A tryptophan on a helix, flanked by small and hydrophobic side chains, is the landmark of this binding site. The target is a bacterial Type I restriction enzyme R protein N-terminal domain-containing protein, and the binder is an 80-residue minibinder with two helices and a tail.

Target sequence: MANNVKKEFELYEPMRLWLQQYLEDKYKNATVITVDSHARTLDLFLEQYDVIDYYPQTIGLDIQIDVLGIVKKNGKPQIFFIEAKKTQLNLHDLGQLWAYCKLCDPMEAFLLSSAGLGSLNKIMNNLHRTDLLEFGDGKKIKKMQIGKWDVGKNSIDYHSLVPKM

Starting binder: VSDERVERVARELRQLAAELMQELLAEIAALDAEFRRHHHHHHHHDRHYERTRREYEELREEVSEDFARAFEPIRRRRRR

This is the structural model for those sequences.
């Protein structure tokens, strides 16, 4: 695409701002924290924001989330992941976020590329495998969302999103 | 989190990749069977079949490559 970034890290702050607004709109009367988390492991940020006791399964994992969201209200705080790519998405990208979600159990997770869905478009739409987006155990099944990031608008291209919002 | 949880997730991801590979092989076989049933065709149908089959073959190769790489980023940190 003609309007793409030169370095992947250029995506992180715009995506953080989008996530901040998204969570503030969705969770009224809650404390919303969003952070560019790419440079440190997840457990360090969860410790910094005093939520690690609710996510002990994250301690010691060598994983870095590009952008982290945290919503504090009543009860267990909720965490939110964005993984950012400047190249077309592929199965490796999906598998990586799937593993993070399976290990850490966020409330929502987004895999967003400024270059678009790539081969995942065929997997989801031609092979009808949106079940590959599912994670979570027991009583609640959650889905990751994959989509194109519109650099010019600094927003998700919602037409591209799978599943839709 | 124990090394066992990380290894179990890695095995689950391998299983998902294997299932997707099987699905792709089935889709290619179905596409080939459909093409054989409709022998009397125009260039448009030939080009559509060829393009679609190539796309599935490329995806199959990607699944194979991704299986080999999917587990590299998931490790526990070494204690110091």

All structures and binding effects here are computed rather than measured, and they may be mistaken. Each variant is made from and compared with the best so far, called the working design.

What happens when the binder changes from V to R at position 1, a loop residue resting against target L61? Predicted binding is about the same, and the mutation is not kept. The arginine finds no lasting partner, suggesting that the valine's contact matters little.

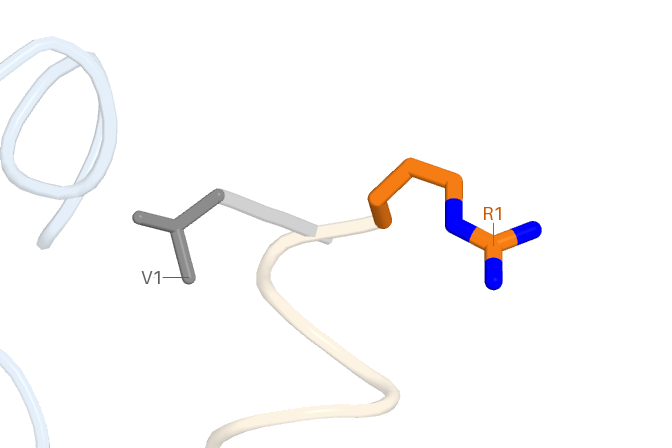
V to R at position 1, with the old side chain gray and the new one orange; target residues, otherwise blue, are too distant to appear. Throughout, dashed lines are the polar contacts of just the one model drawn; some don't hold up in repeat predictions, and the text doesn't count them.

Binder E23, in the first helix, only grazes target L127 and R129. What does shortening it, E to D at position 23, do? It is predicted to improve binding, and this becomes the working design. The aspartate forms a salt bridge with target R129, while binder E62 replaces D66 in hydrogen bonding to the backbone of target L91. The shorter acid may meet the arginine more readily in this setting.

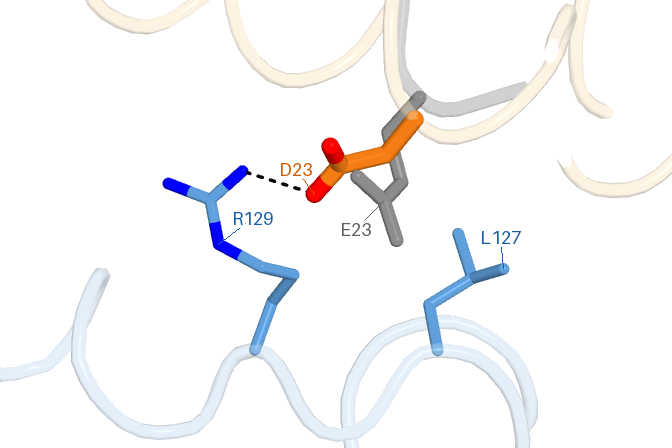
E to D at position 23, with target L127 and R129.

Binder V9, also in the first helix, nestles among target W98, A99, K102 and L103. How does V to R at position 9 fare? The modelled interaction gets weaker. The arginine merely brushes K102 and L103, the binder shifts, and its R5 loses hold of target L103. A long, charged side chain probably fits poorly in this largely hydrophobic spot beside a lysine.

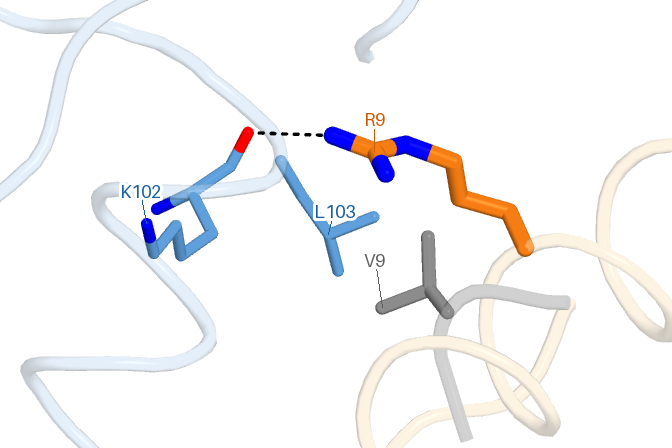
V to R at position 9, with target K102 and L103.

Does F to L at position 35 matter, given that this first-helix residue has no stable contact with the target? The result is a predicted loss. The leucine makes no contact either, though the hydrogen bond to target L91 passes from binder E62 back to D66. The contacts offer no clear explanation.

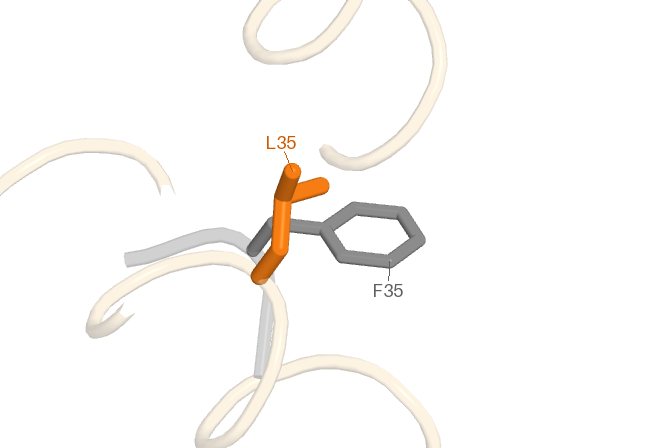
F to L at position 35, with no target residue near enough to show.

Binder L24 leans on target L127 from the first helix. What follows from L to P at position 24? Predicted binding is far weaker, and the binder cannot be placed reliably. Proline lacks the backbone hydrogen that a helix needs, so it likely disrupts the structure presenting the interface.

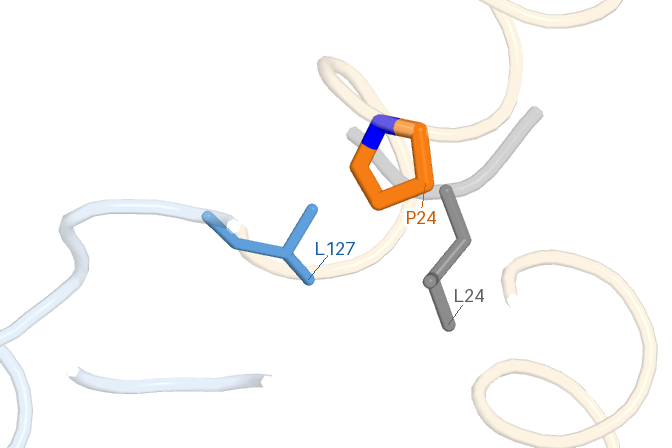
L to P at position 24, with target L127.

What about pairing E to Q at position 12 with R to L at position 77? Binder E12, in the first helix, lies against target W98 and forms a salt bridge with K102, while the tail's R77 currently skims target T41 and D62. The pair is predicted to impair binding. Q12 keeps the tryptophan contact but loses the bridge; L77 meets target I63 and Y100 and bonds backbone to backbone with D62, and the binder shifts. The lost charge pair may contribute, but neither mutation is tested alone.

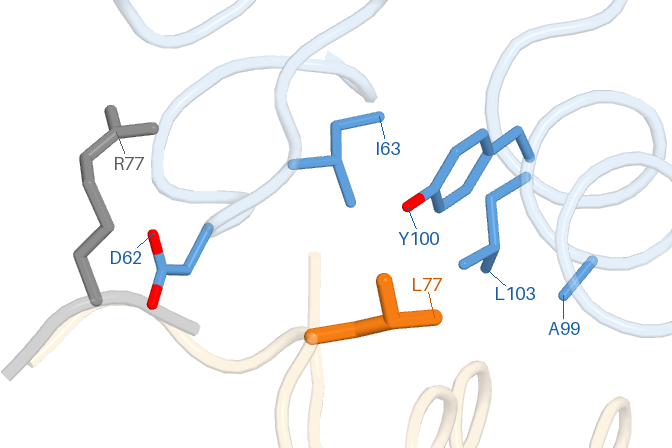
R to L at position 77, with target D62, I63, A99, Y100 and L103.

In the second helix, binder Y56 lightly contacts target N126. How does the design respond to Y to P at position 56? It is far less likely to bind, by the model. No dependable bound arrangement emerges, which more plausibly reflects a proline-damaged helix than the loss of so faint a contact.

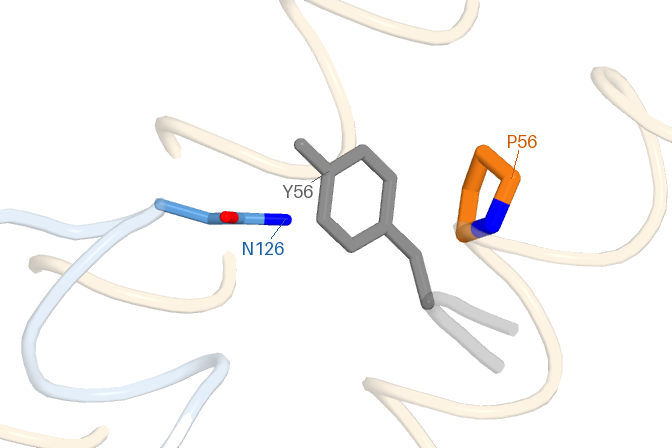
Y to P at position 56, overlaid on the earlier pose beside target N126.

Binder D66, in the second helix, rests on target H92, and the tail's R75 just reaches target D62. What comes of D to A at position 66 with R to M at position 75? Predicted binding is weaker. A66 now touches target L91, and M75 sits against target I63 and L103. These hydrophobic contacts apparently fail to make up for what is removed, though the two effects cannot be separated.

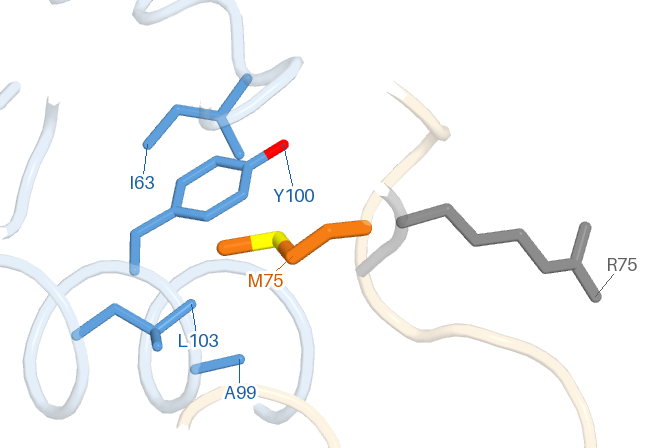
R to M at position 75, with target I63, A99, Y100 and L103.

Binder L13, in the first helix, covers target G95 and W98, whereas E57 in the second has no regular partner. What if L to A at position 13 accompanies E to L at position 57? The modelled interaction is essentially unchanged, and neither is kept. A13 still touches W98, L57 stays out of contact, and binder F71 now reaches W98, perhaps compensating for the smaller side chain.

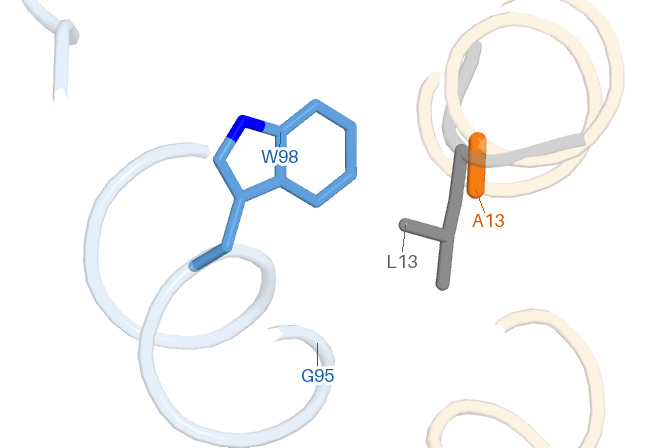
L to A at position 13, with target G95 and W98.

Binder R69, in the second helix, brushes target H92. Does R to Q at position 69 make a difference? Predicted binding holds level, so the working design stands. The glutamine has no persistent contact, suggesting that the arginine's light touch is dispensable.

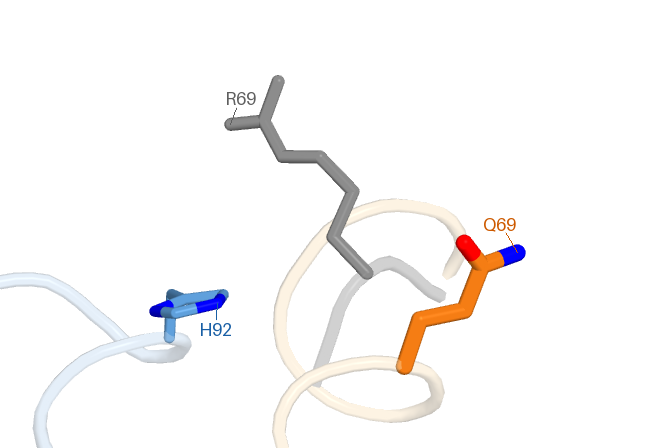
R to Q at position 69, with target H92.

How does the second helix take D to G at position 66 together with F to V at position 71? In the working design D66 lies on target H92, and F71 has no settled target contact. This is a predicted gain, and both mutations are carried forward. G66 only grazes H92, V71 meets target A99, and binder A70 reaches target Q96. Smaller side chains may let the helix settle more comfortably, but the credit belongs to the pair.

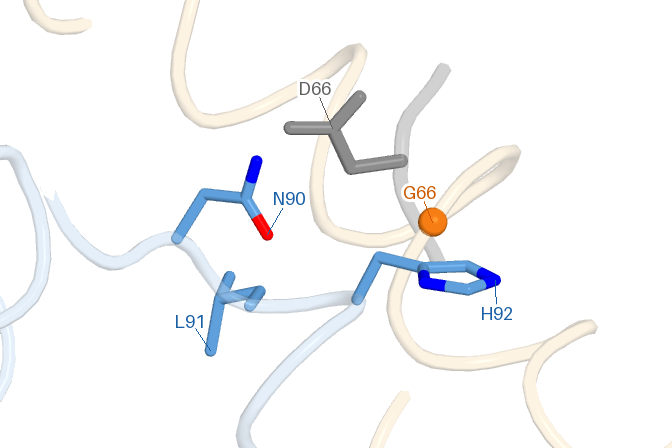
D to G at position 66, with target N90, L91 and H92.

On this new working design, binder V9 still sits among target W98, A99, K102 and L103. What does V to R at position 9 do now? Again it is predicted to impair binding. The arginine retains only L103, the binder moves, and its R5 loses a hydrogen bond to the backbone of target Q57. The repeat supports the idea that this spot suits a compact hydrophobic residue.

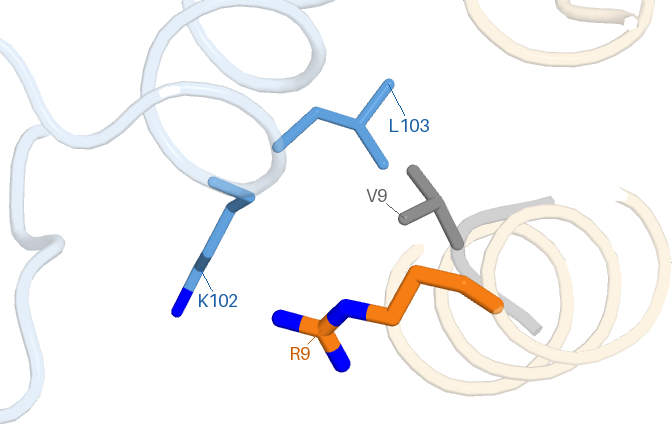
V to R at position 9 in the updated design, with target K102 and L103.

Binder H45, in the second helix, makes no sustained contact with the target. What is the effect of H to D at position 45? There is no appreciable predicted change, and histidine stays. The aspartate is equally unengaged, so its charge probably lies too far away to matter.

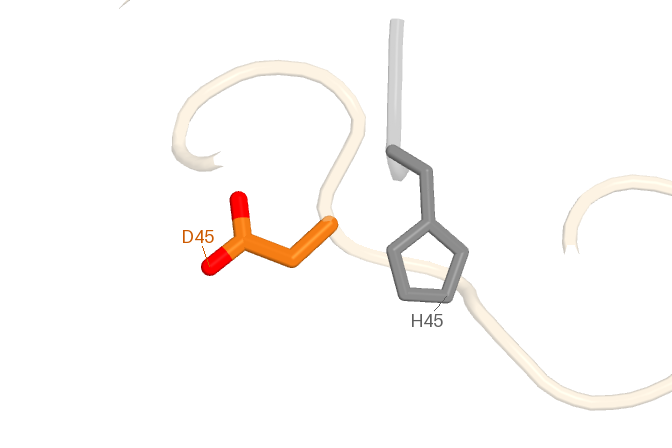
H to D at position 45, with no target residue within drawing range.

Binder R69 by now has no regular target partner. What does reversing its charge, R to E at position 69, bring? The variant is about as likely to bind, by the model, and is set aside. The glutamate also goes unpartnered. Binder Y56 and A70 lose their contacts with target N126 and Q96, apparently at little cost.

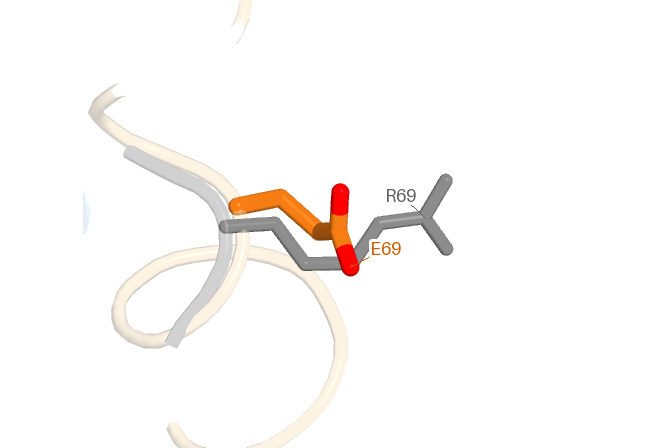
R to E at position 69, with no target residue close by.

Binder D23 holds its salt bridge with target R129. What happens on going back, D to E at position 23? Predicted binding hardly moves, and aspartate remains. This time glutamate also makes the bridge and lies along R129. The charge pairing therefore seems more important than the length of the acid.

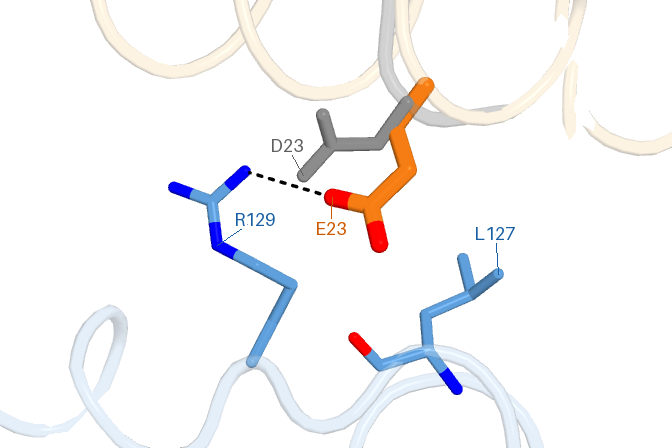
D to E at position 23, with target L127 and R129.

Suppose that same D to E at position 23 comes with L to Y at position 16, where the first-helix leucine contacts target W98 and L132. What then? The modelled interaction gets weaker. Y16 keeps those neighbours and E23 bridges to R129, but binder L20 parts from target I123 and binder Y56 from target N126. Since the glutamate alone is neutral, tyrosine is the likely cause, perhaps being too bulky here.

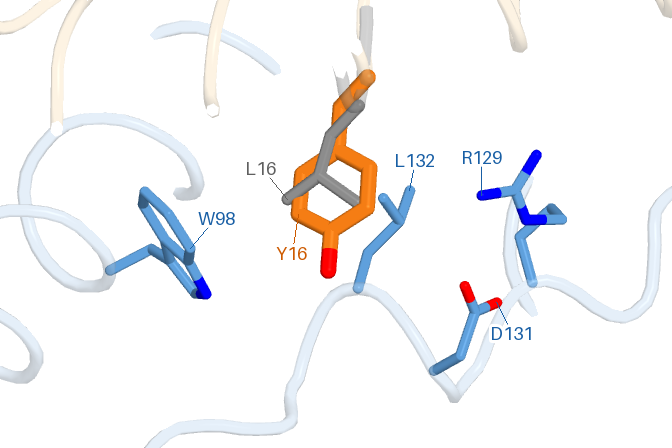
L to Y at position 16, with target W98, R129, D131 and L132.

Binder E55, in the second helix, lies along target K122 and forms a salt bridge with it. How does E to Q at position 55 turn out? Predicted binding is much the same, and glutamate is retained. The glutamine stays against the lysine and hydrogen bonds to it, which seems an adequate substitute.

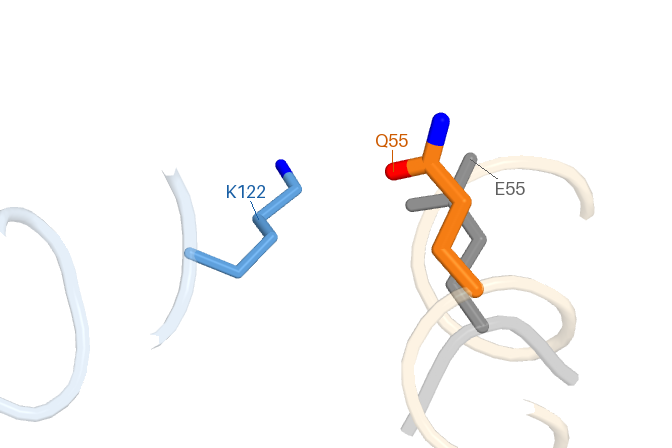
E to Q at position 55, with target K122.

In the binder's tail, R76 currently has no firm target contact. What results from R to Y at position 76? Predicted binding is stronger, and the mutation joins the working design. The tyrosine lies across target I59, G60 and L61 and hydrogen bonds to the backbone of Q57, a bond that binder R5 gives up. Its flat ring probably helps anchor the tail on this target loop.

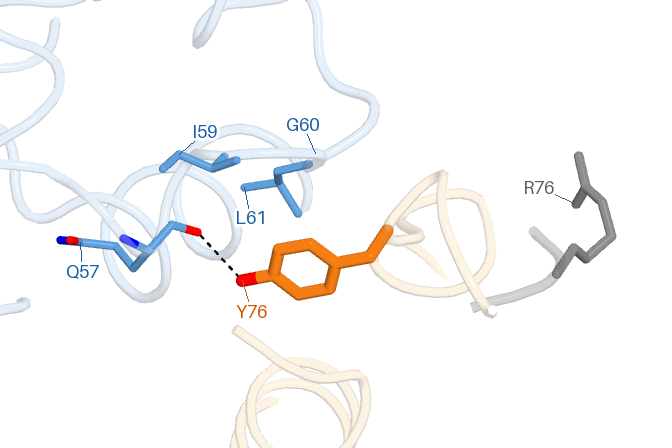
R to Y at position 76, with target Q57, I59, G60 and L61.

This is the best design overall, with a confidently modelled interface and far stronger predicted binding than the start. It carries E to D at position 23, D to G at position 66, F to V at position 71 and R to Y at position 76.

Final binder: VSDERVERVARELRQLAAELMQDLLAEIAALDAEFRRHHHHHHHHDRHYERTRREYEELREEVSEGFARAVEPIRYRRRR

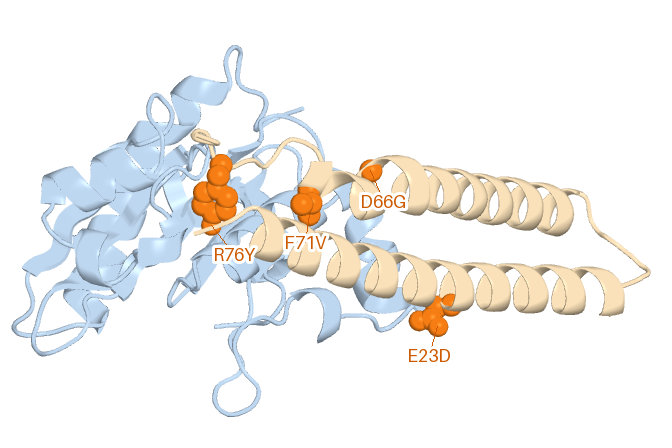
The final complex, with the target pale blue, the binder pale orange and the mutated side chains as orange spheres.

Against this target, the predictions favor a hydrophobic centre: compact binder V9 with L13 and L16 around target W98, and binder L20, L59 and F67 over the patch containing target L91, I123 and L132. Around it they favor acids at binder positions 19 and 23 facing target R129, an acid at 12 facing K102, and an acid or amide at 55 facing K122. Binder R5 and E62 add hydrogen bonds to the target's backbone.

They also favor glycine at 66 together with valine at 71, and a tail with tyrosine at 76 whose neighbours bond through their backbones to target G60 and D62. Binder positions 1, 45 and 69 appear tolerant. The changes to avoid, by the model, are arginine at 9, tyrosine at 16, leucine at 35, the paired mutations at 12 and 77 or at 66 and 75, and above all proline within either helix.